# Side-chain swaps in an antibody against a putative Shiga-like toxin A subunit

The surface this antibody covers is an exposed loop and the helix that follows it. It offers two phenylalanines and a proline, flanked by a lysine on one side and several acidic residues on the other. It belongs to a putative Shiga-like toxin A subunit from Enterobacterales, and the binder is an antibody Fv with a heavy and a light chain.

Target sequence: MKKAFVFLLGFPMLAQASDYNCAAVGSMMEDALFTAITRDLKIEANSIQRNNTKIEHLGIYPVGKPYAKQLGHVDFQADKNQSGKTFFPEDEYVMTNFENGARTITAKYTYMNKSGRRDVFIATSVMNADECSVRFNGYLTLSREF

Starting binder: VH: QVQLVQSGAEVKKPGESVKVSCKASGYTFTVYYMHWVRQAPGQGLEWMGWINPKDGDTQYNEKFKGRVTITADKSTSTAYMELSSLRSEDTAVYYCARQRRITFYWGQGTTVTVSS VL: DIQMTQSPSSLSASVGDRVTITCKASQNGNAYSAWYQQKPGKAPKLLISSSSTLRSGVPSRFSGSGSGTDFTLTISSLQPEDFATYFCQQMSPFSTTFGQGTKVEIK

The predicted pose of the binder on its target:
């Protein structure tokens, strides 16, 4: 007779704010970006005051099936070319970028060196409910002063 | 909810074969590898092989090659492991496990006892 | 083949102790690693994947570290429910290998 109508108190707004924690300094996404820029651009890692990095959050979007297929196919082929075998079936490479609430996260990073000079990048990753960076999708260089 | 339900315990004699089933539900059966892993009493985990249920492709641990056959039936979402020419050292709990990315979701295990 | 050497094979500890278990792979390869907990009569339960990623619902006292060939599971303050056997796993495109296990017993 009694309806157990429990209004779950809405998840705190922290759950939505915690999505952008995936772009924070030291996150899997930011680690991938930092590794990539220091390697690719030959920037000395210890010259960057990493804890002073400014981050602008640019958006979070669903991946969508066509993009998941594109990313999955690229990654399946890359693994196959490297070793002749793959860690997963091809359909799983696709599904990894689509399942479990998969979304892209994009942020602009301003790194500063000790002289106050700035390098600016936009980076994006696929994240899901379990991982901040299921796949690092690369970066764009907007500006470099060092 | 993912479930892997395995067939019941078996008692066998040396030289016989055993076929263990693993019925999957709660996910798309054909997307993920299915593994078989065994554990002898008081011992560690021993990987036996995997199958891709979509196309039947398999990979076996060399130790078991020639004695193990892993199959899958897409229409029933069921994987099978058959081990032939059984020996007393094949006494173990046999697990199926679905691989999703780098992690396993395990069945409940099937005890196989090989005794004279 | 990648072989996994896990140590120690057993240890005795008290509630509140810090416990460290190590696992060494015979070669450095493109492989994923994981740590599992197993209690008697039960299937293994995943604790940590990719050397350090803590799985949802796993207490924060569990941590993993390491890369290449050397991997470590740490329990910072052992609780009564943590007395179990722990296994490392390494997965490659060619095979999956488990460590021999470490039994954590009550002192």
């Amino acid at each position: 007779m009694k309806k157990a109508f429990v209004f779950l108190l809405g998840f705190p707004m922290l759950a939505q704010a915690s999505d952008y924690n995936c772009a924070a300094v030291g996150s899997m996404m930011e680690d991938a970006l930092f590794t990539a820029i220091t390697r690719d651009l030959k920037i000395e890692a210890n010259s960057i005051q990493r804890n002073n990095t400014k981050i602008e959050h640019l958006g979070i979007y669903p991946v969508g099936k066509p993009y998941a297929k594109q990313l999955g196919h690229v990654d399946f082929q890359a693994d196959k070319n490297q070793s002749g075998k793959t860690f997963f079936p091809e359909d799983e490479y696709v599904m990894t970028n689509f399942e479990n609430g998969a979304r892209t996260i994009t942020a602009k990073y301003t790194y500063m060196n000790k002289s106050g000079r700035r390098d600016v990048f936009i980076a994006t990753s696929v994240m899901n409910a379990d991982e901040c960076s299921v796949r690092f999708n690369g970066y764009l260089t907007l500006s470099r002063e060092f | 909810q993912v479930q892997l339900v395995q067939s019941g315990a078996e008692v066998k004699k040396p030289g016989e074969s055993v076929k263990v089933s693993c019925k999957a539900s709660g996910y798309t059966f054909t997307v993920y590898y299915m593994h078989w892993v065994r554990q002898a009493p008081g011992q560690g985990l021993e990987w036996m092989g995997w199958i891709n249920p979509k196309d039947g492709d398999t990979q076996y641990n060399e130790k078991f090659k020639g004695r193990v056959t892993i199959t899958a039936d897409k229409s029933t979402s069921t994987a099978y492991m058959e081990l032939s020419s059984l020996r007393s050292e094949d006494t173990a709990v046999y697990y199926c496990a679905r691989q999703r990315r780098i992690t396993f979701y395990w069945g409940q295990g099937t005890t196989v006892t090989v005794s004279s | 083949d990648i072989q996994m050497t896990q140590s120690p094979s057993s240890l005795s500890a008290s509630v509140g102790d810090r416990v460290t278990i190590t696992c060494k792979a015979s070669q450095n390869g493109n492989a994923y690693s994981a740590w599992y907990q197993q209690k008697p009569g039960k299937a293994p339960k995943l604790l940590i994947s990719s050397s350090s990623t803590l799985r949802s619902g796993v207490p924060s006292r569990f941590s993993g570290s390491g890369s290449g060939t050397d991997f470590t599971l740490t329990i910072s303050s052992l609780q009564p429910e943590d007395f179990a056997t722990y296994f490392c796993q390494q997965m490659s495109p060619f095979s999956t290998t488990f460590g021999q296990g470490t039994k954590v017993e009550i002192k």

Every structure and binding outcome here comes from computation, and none from measurement. Numbering runs sequentially along each chain, with no antibody scheme applied. Binder residues are marked heavy or light, and all others belong to the target. Each mutant is made from, and compared with, the best design so far, called the parent.

## Heavy N to K at position 52

Swapping N to K at heavy position 52 makes the binder far less sticky in the prediction. In the parent, this CDR-H2 asparagine rests against P89. The mutant cannot be placed reliably on the target, so its contacts are unknown. A long, charged lysine may simply be a poor fit beside the proline ring.

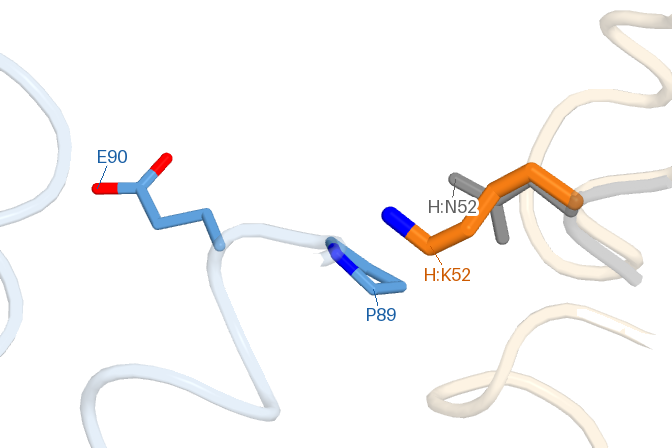
Heavy N to K at position 52, laid onto the parent's pose near P89 and E90, with the old side chain gray, the new one orange and target residues blue. These views use one predicted model apiece and draw its polar contacts as dashes; the text counts only contacts that most of the models share.

## Heavy R to E at position 100

With R to E at heavy position 100, predicted binding is down against the parent. The CDR-H3 arginine forms a salt bridge with E99, whereas glutamate only grazes E92. Elsewhere, heavy R101 gains contact with F88 and heavy Q59 loses its hydrogen bond to K85. The likely cause of the drop is the charge reversal, which removes an ion pair and sets an acid among acids.

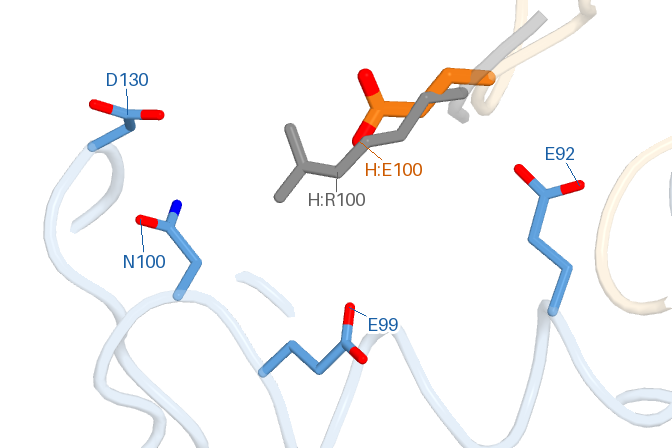
Heavy R to E at position 100, with target E92, E99, N100 and D130.

## Heavy Y to S at position 33

With Y to S at heavy position 33, the binder is expected to hold the target less firmly. The CDR-H1 tyrosine lies against F88 and P89. The serine mutant has no dependable modelled arrangement, though one plausible reading is that so short a side chain leaves this spot underfilled.

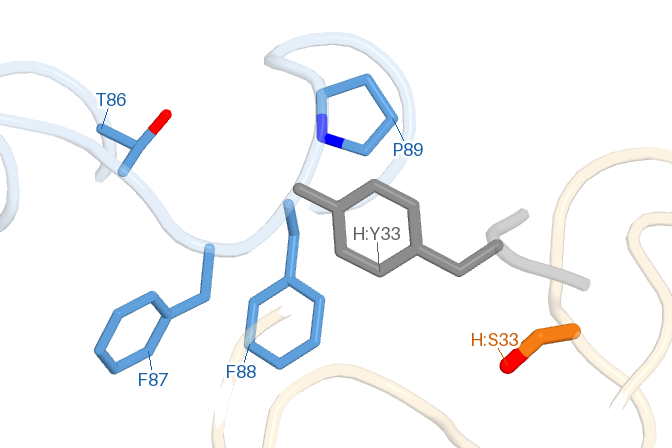
Heavy Y to S at position 33, with target T86, F87, F88 and P89.

## Heavy R to N at position 101

If you swap R to N at heavy position 101, predicted binding falls steeply. This CDR-H3 arginine touches T96, and its backbone hydrogen-bonds to E92. Asparagine could make the same backbone bond in principle, yet the mutant's placement is uncertain. That suggests the arginine's length or charge matters as well.

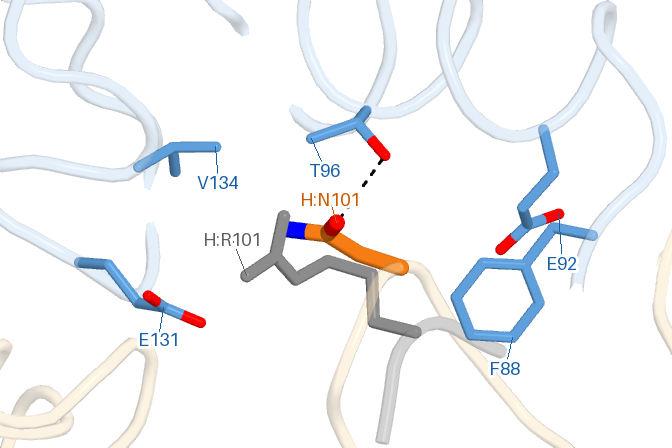
Heavy R to N at position 101, with target F88, E92, T96, E131 and V134.

## Heavy Y to N at position 33

The computed outcome of Y to N at heavy position 33 is positive for binding. Asparagine keeps the contact with P89 but gives up the tyrosine's contact with F88, and heavy R101 leaves T96. Lost contacts do not explain a gain. Since serine fares worse here, a medium-sized amide may suit the space better than either a ring or a very short side chain. This mutant becomes the parent.

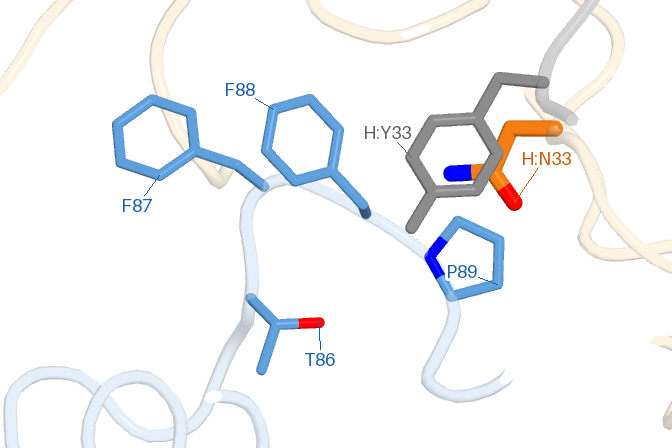
Heavy Y to N at position 33, with target T86, F87, F88 and P89.

## Heavy I to A at position 102

In the model, I to A at heavy position 102 leaves the binder about as sticky as before. Both side chains only brush F88, so the isoleucine's bulk seems to add little. Heavy R101 gains a salt bridge with E131 and light Y32 gains contact with F88, but neither shows up as a net benefit. The parent stays.

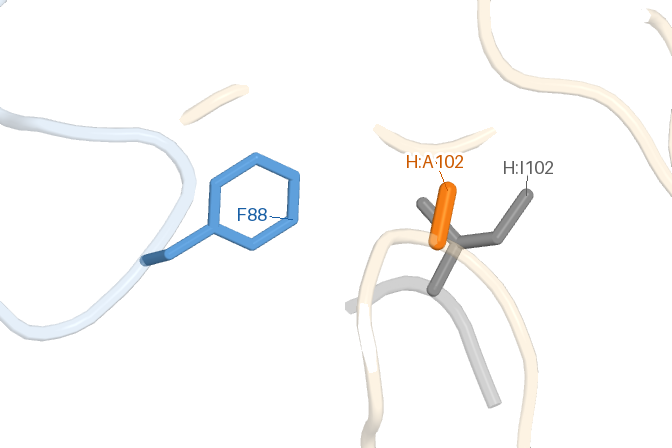
Heavy I to A at position 102, with target F88.

## Light Y to S at position 32 and S to T at position 92

With Y to S at light position 32 and S to T at light position 92, predicted binding is essentially flat. The CDR-L1 tyrosine leans on F87, while its serine replacement makes no lasting contact. Light position 92 skims F87 with either residue. The aromatic contact thus appears dispensable, at least in this pairing. Neither swap is kept.

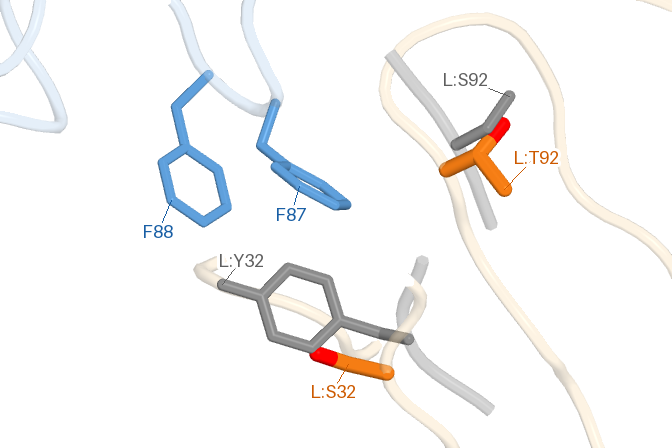
Light Y to S at position 32 and S to T at position 92, with target F87 and F88.

## Heavy R to Q at position 101 and light N to D at position 30

With R to Q at heavy position 101 and N to D at light position 30, the modelled binder holds on far less firmly. Glutamine retains the arginine's current contacts, against F88 and through the backbone to E92, and adds a hydrogen bond to T96. Light N30 makes glancing contact with Q82 and F87, which aspartate does not sustain.

These contacts do not account for so large a loss. Both swaps make the binder more negative, which may be costly against an acidic surface, but their effects cannot be separated.

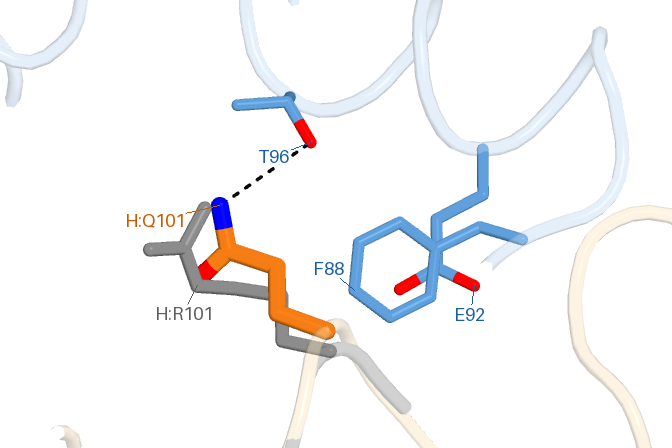
Heavy R to Q at position 101, with target F88, E92 and T96.

## Heavy N to S at position 52

Swap N to S at heavy position 52, and expected binding drops sharply. The parent's asparagine sits against P89, while the serine mutant finds no well-defined placement. A longer and a shorter residue have now both fared badly, so this position probably depends on asparagine's particular size and hydrogen-bonding shape.

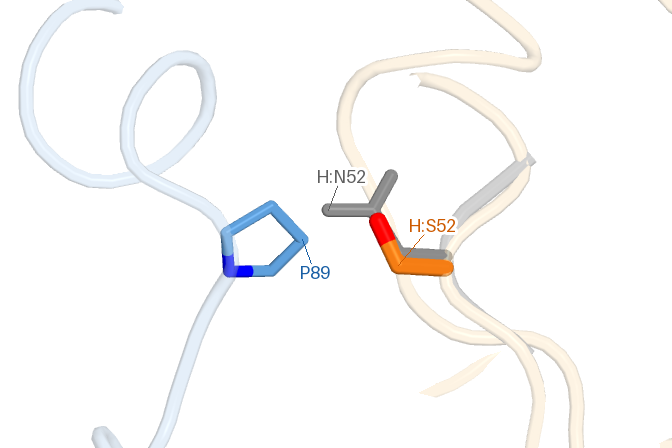
Heavy N to S at position 52, laid onto the parent's pose beside target P89.

## Heavy I to E at position 102 and light P to I at position 93

For I to E at heavy position 102 with P to I at light position 93, the computed outcome is strongly negative. In the parent, heavy I102 is at the fringe of F88, and light P93 in CDR-L3 lies along K85, T86 and F87. The mutant's pose is too uncertain to read. A carboxylate near F88 could be unwelcome, or a branched isoleucine could fit the loop poorly, and either swap might be responsible.

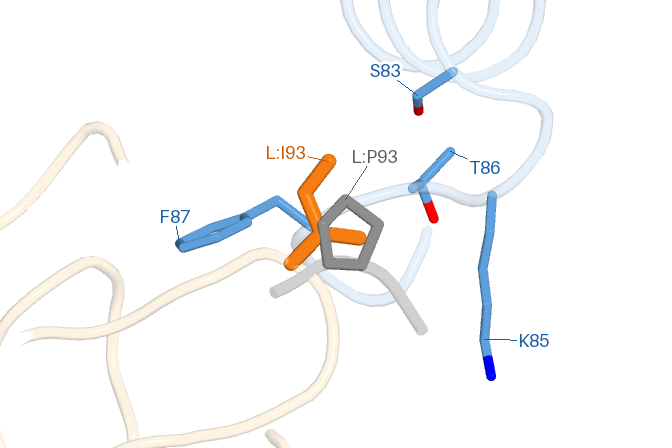
Light P to I at position 93, with target S83, K85, T86 and F87.

## Heavy R to K at position 100

Swapping R to K at heavy position 100 renders the binder stickier in the prediction. Both residues form the salt bridge with E99, so the contacts alone do not explain the gain. Lysine's compact charged tip may be easier to accommodate. Taken with the glutamate mutant, this points to a preference for positive charge here. The lysine joins heavy N33 in the new parent.

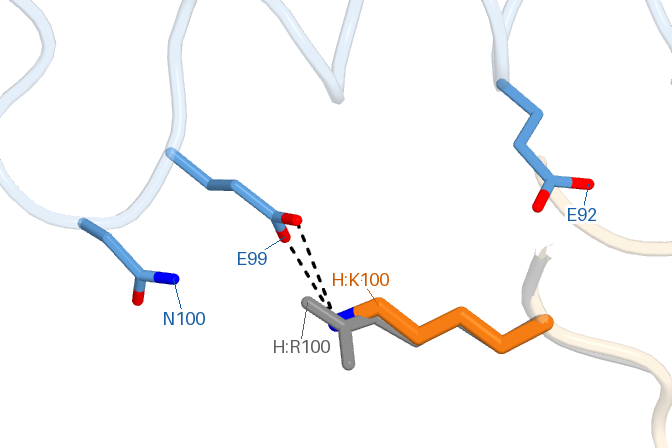
Heavy R to K at position 100, with target E92, E99 and N100.

## Heavy N to D at position 33 and K to R at position 54

With N to D at heavy position 33 and K to R at heavy position 54, predicted binding is far below the parent's. Heavy N33 touches P89, and heavy K54 lies against D91 and pairs with its charge. No trustworthy pose emerges for the mutant. Aspartate brings charge next to a nonpolar ring, and arginine alters the geometry of the ion pair. Either could hurt, even though both swaps look conservative.

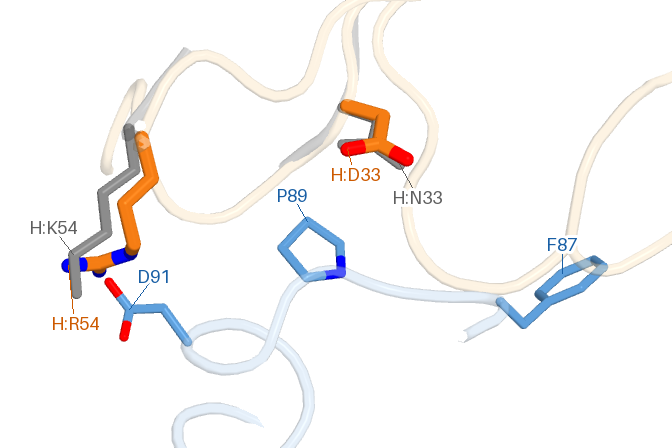
Heavy N to D at position 33 and K to R at position 54, laid onto the parent's pose with target F87, P89 and D91.

## Light M to L at position 91

With M to L at light position 91, the binder is predicted to hold about as firmly. Both hydrophobic side chains sit at the edge of F87, which may be why exchanging them matters little. A salt bridge the parent makes between heavy D57 and K85 disappears without evident cost. The parent is unchanged.

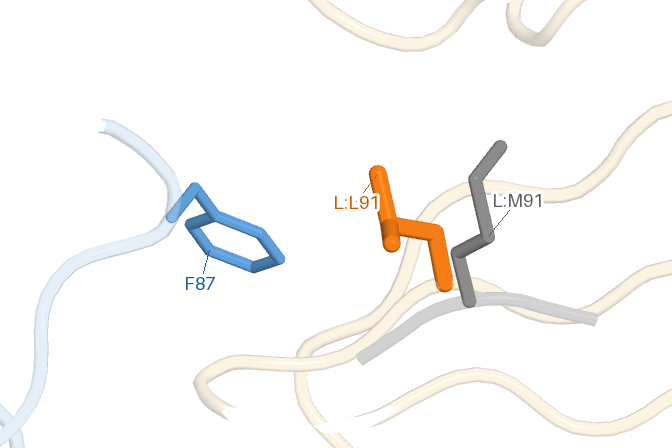
Light M to L at position 91, with target F87.

## Light P to R at position 93 and F to S at position 94

If you swap P to R at light position 93 and F to S at light position 94, computed binding goes up. The proline touches T86 and F87 in this parent. Arginine keeps those contacts, extends along K85 and Q82, hydrogen-bonds to Q82 and forms a salt bridge with D79. Serine still touches K85, as the phenylalanine does, and the bridge from heavy D57 to K85 is lost.

Arginine's long stem and charged tip suit a loop with an acid just beyond it. That is a plausible source of the gain, but the smaller serine may contribute, and neither swap is tested alone. Both carry forward.

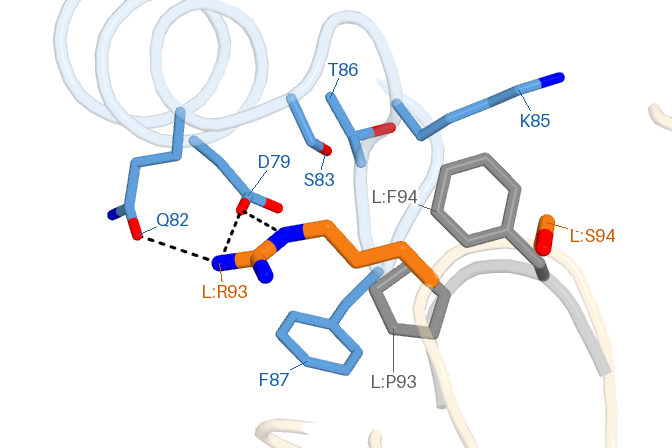
Light P to R at position 93 and F to S at position 94, with target D79, Q82, S83, K85, T86 and F87.

## Heavy T to V at position 30 and K to T at position 100

Together, T to V at heavy position 30 and K to T at heavy position 100 give a strongly negative computed outcome. Heavy T30 has no persistent target contact, whereas heavy K100 pairs with E99. The mutant's position on the target is unresolved. A short, neutral threonine cannot make that salt bridge, which makes it the likelier cause, although the valine could disturb CDR-H1.

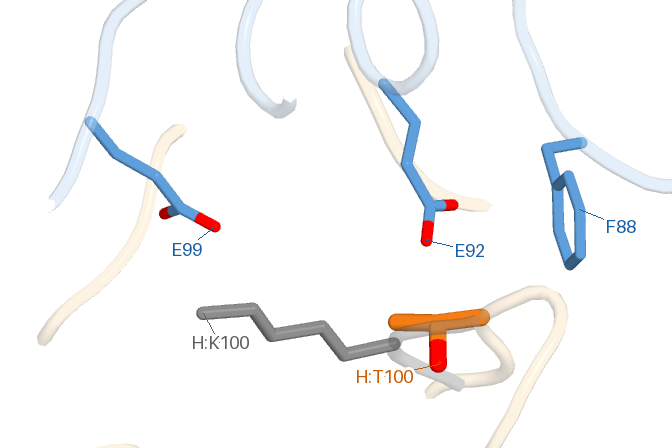
Heavy K to T at position 100, laid onto the parent's pose with target F88, E92 and E99.

## Heavy V to I at position 31

Swapping V to I at heavy position 31 leaves the modelled binder about as sticky as its parent. Both residues nestle against D91, E92 and M95. The helix surface seems to have room for the extra carbon without rewarding it, and valine stays.

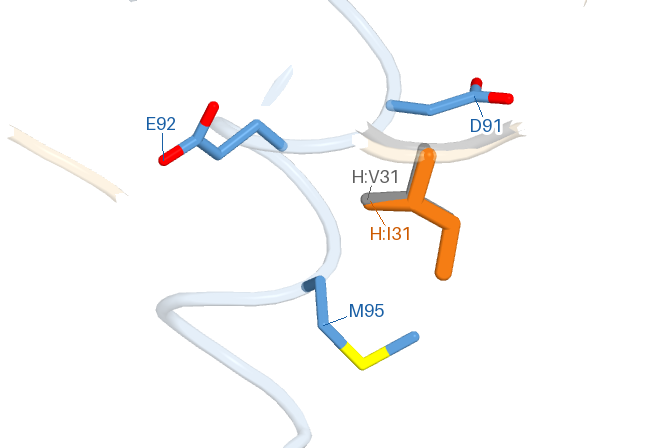
Heavy V to I at position 31, with target D91, E92 and M95.

## The resulting design

The best design carries Y to N at heavy position 33, R to K at heavy position 100, P to R at light position 93 and F to S at light position 94. Its predicted binding is far better than the starting binder's, and its interface is modelled with confidence.

Final binder: VH: QVQLVQSGAEVKKPGESVKVSCKASGYTFTVYNMHWVRQAPGQGLEWMGWINPKDGDTQYNEKFKGRVTITADKSTSTAYMELSSLRSEDTAVYYCARQKRITFYWGQGTTVTVSS VL: DIQMTQSPSSLSASVGDRVTITCKASQNGNAYSAWYQQKPGKAPKLLISSSSTLRSGVPSRFSGSGSGTDFTLTISSLQPEDFATYFCQQMSRSSTTFGQGTKVEIK

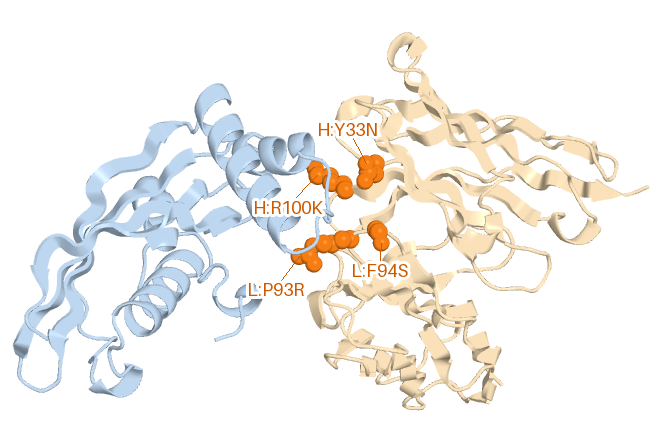
The whole final complex, with the target pale blue, the binder pale orange and the side chains that differ from the start as orange spheres.

## What this target wants

The predictions favor positive side chains facing the target's acids. Heavy K100 pairs with E99 and outperforms arginine there, heavy K54 pairs with D91, and light R93, supported only in combination with light S94, reaches D79. They also favor keeping heavy R101, which lies against F88 and bonds to E92 through its backbone.

Near P89, the models prefer asparagine at heavy positions 33 and 52. Valine or isoleucine at heavy position 31 covers the helix at M95, and heavy Y32 rests on E92. Heavy Q99 hydrogen-bonds to the backbone of F87, though neither of those last two binder residues is varied. The edges of F87 and F88 appear more forgiving, accepting leucine at light position 91 and alanine at heavy position 102.

The predictions argue against serine at heavy position 33, lysine or serine at heavy position 52, and giving up the positive charge at heavy position 100 or 101. New acidic residues also look risky: every mutant that introduces one is predicted to bind worse, although only glutamate at heavy position 100 is tested alone.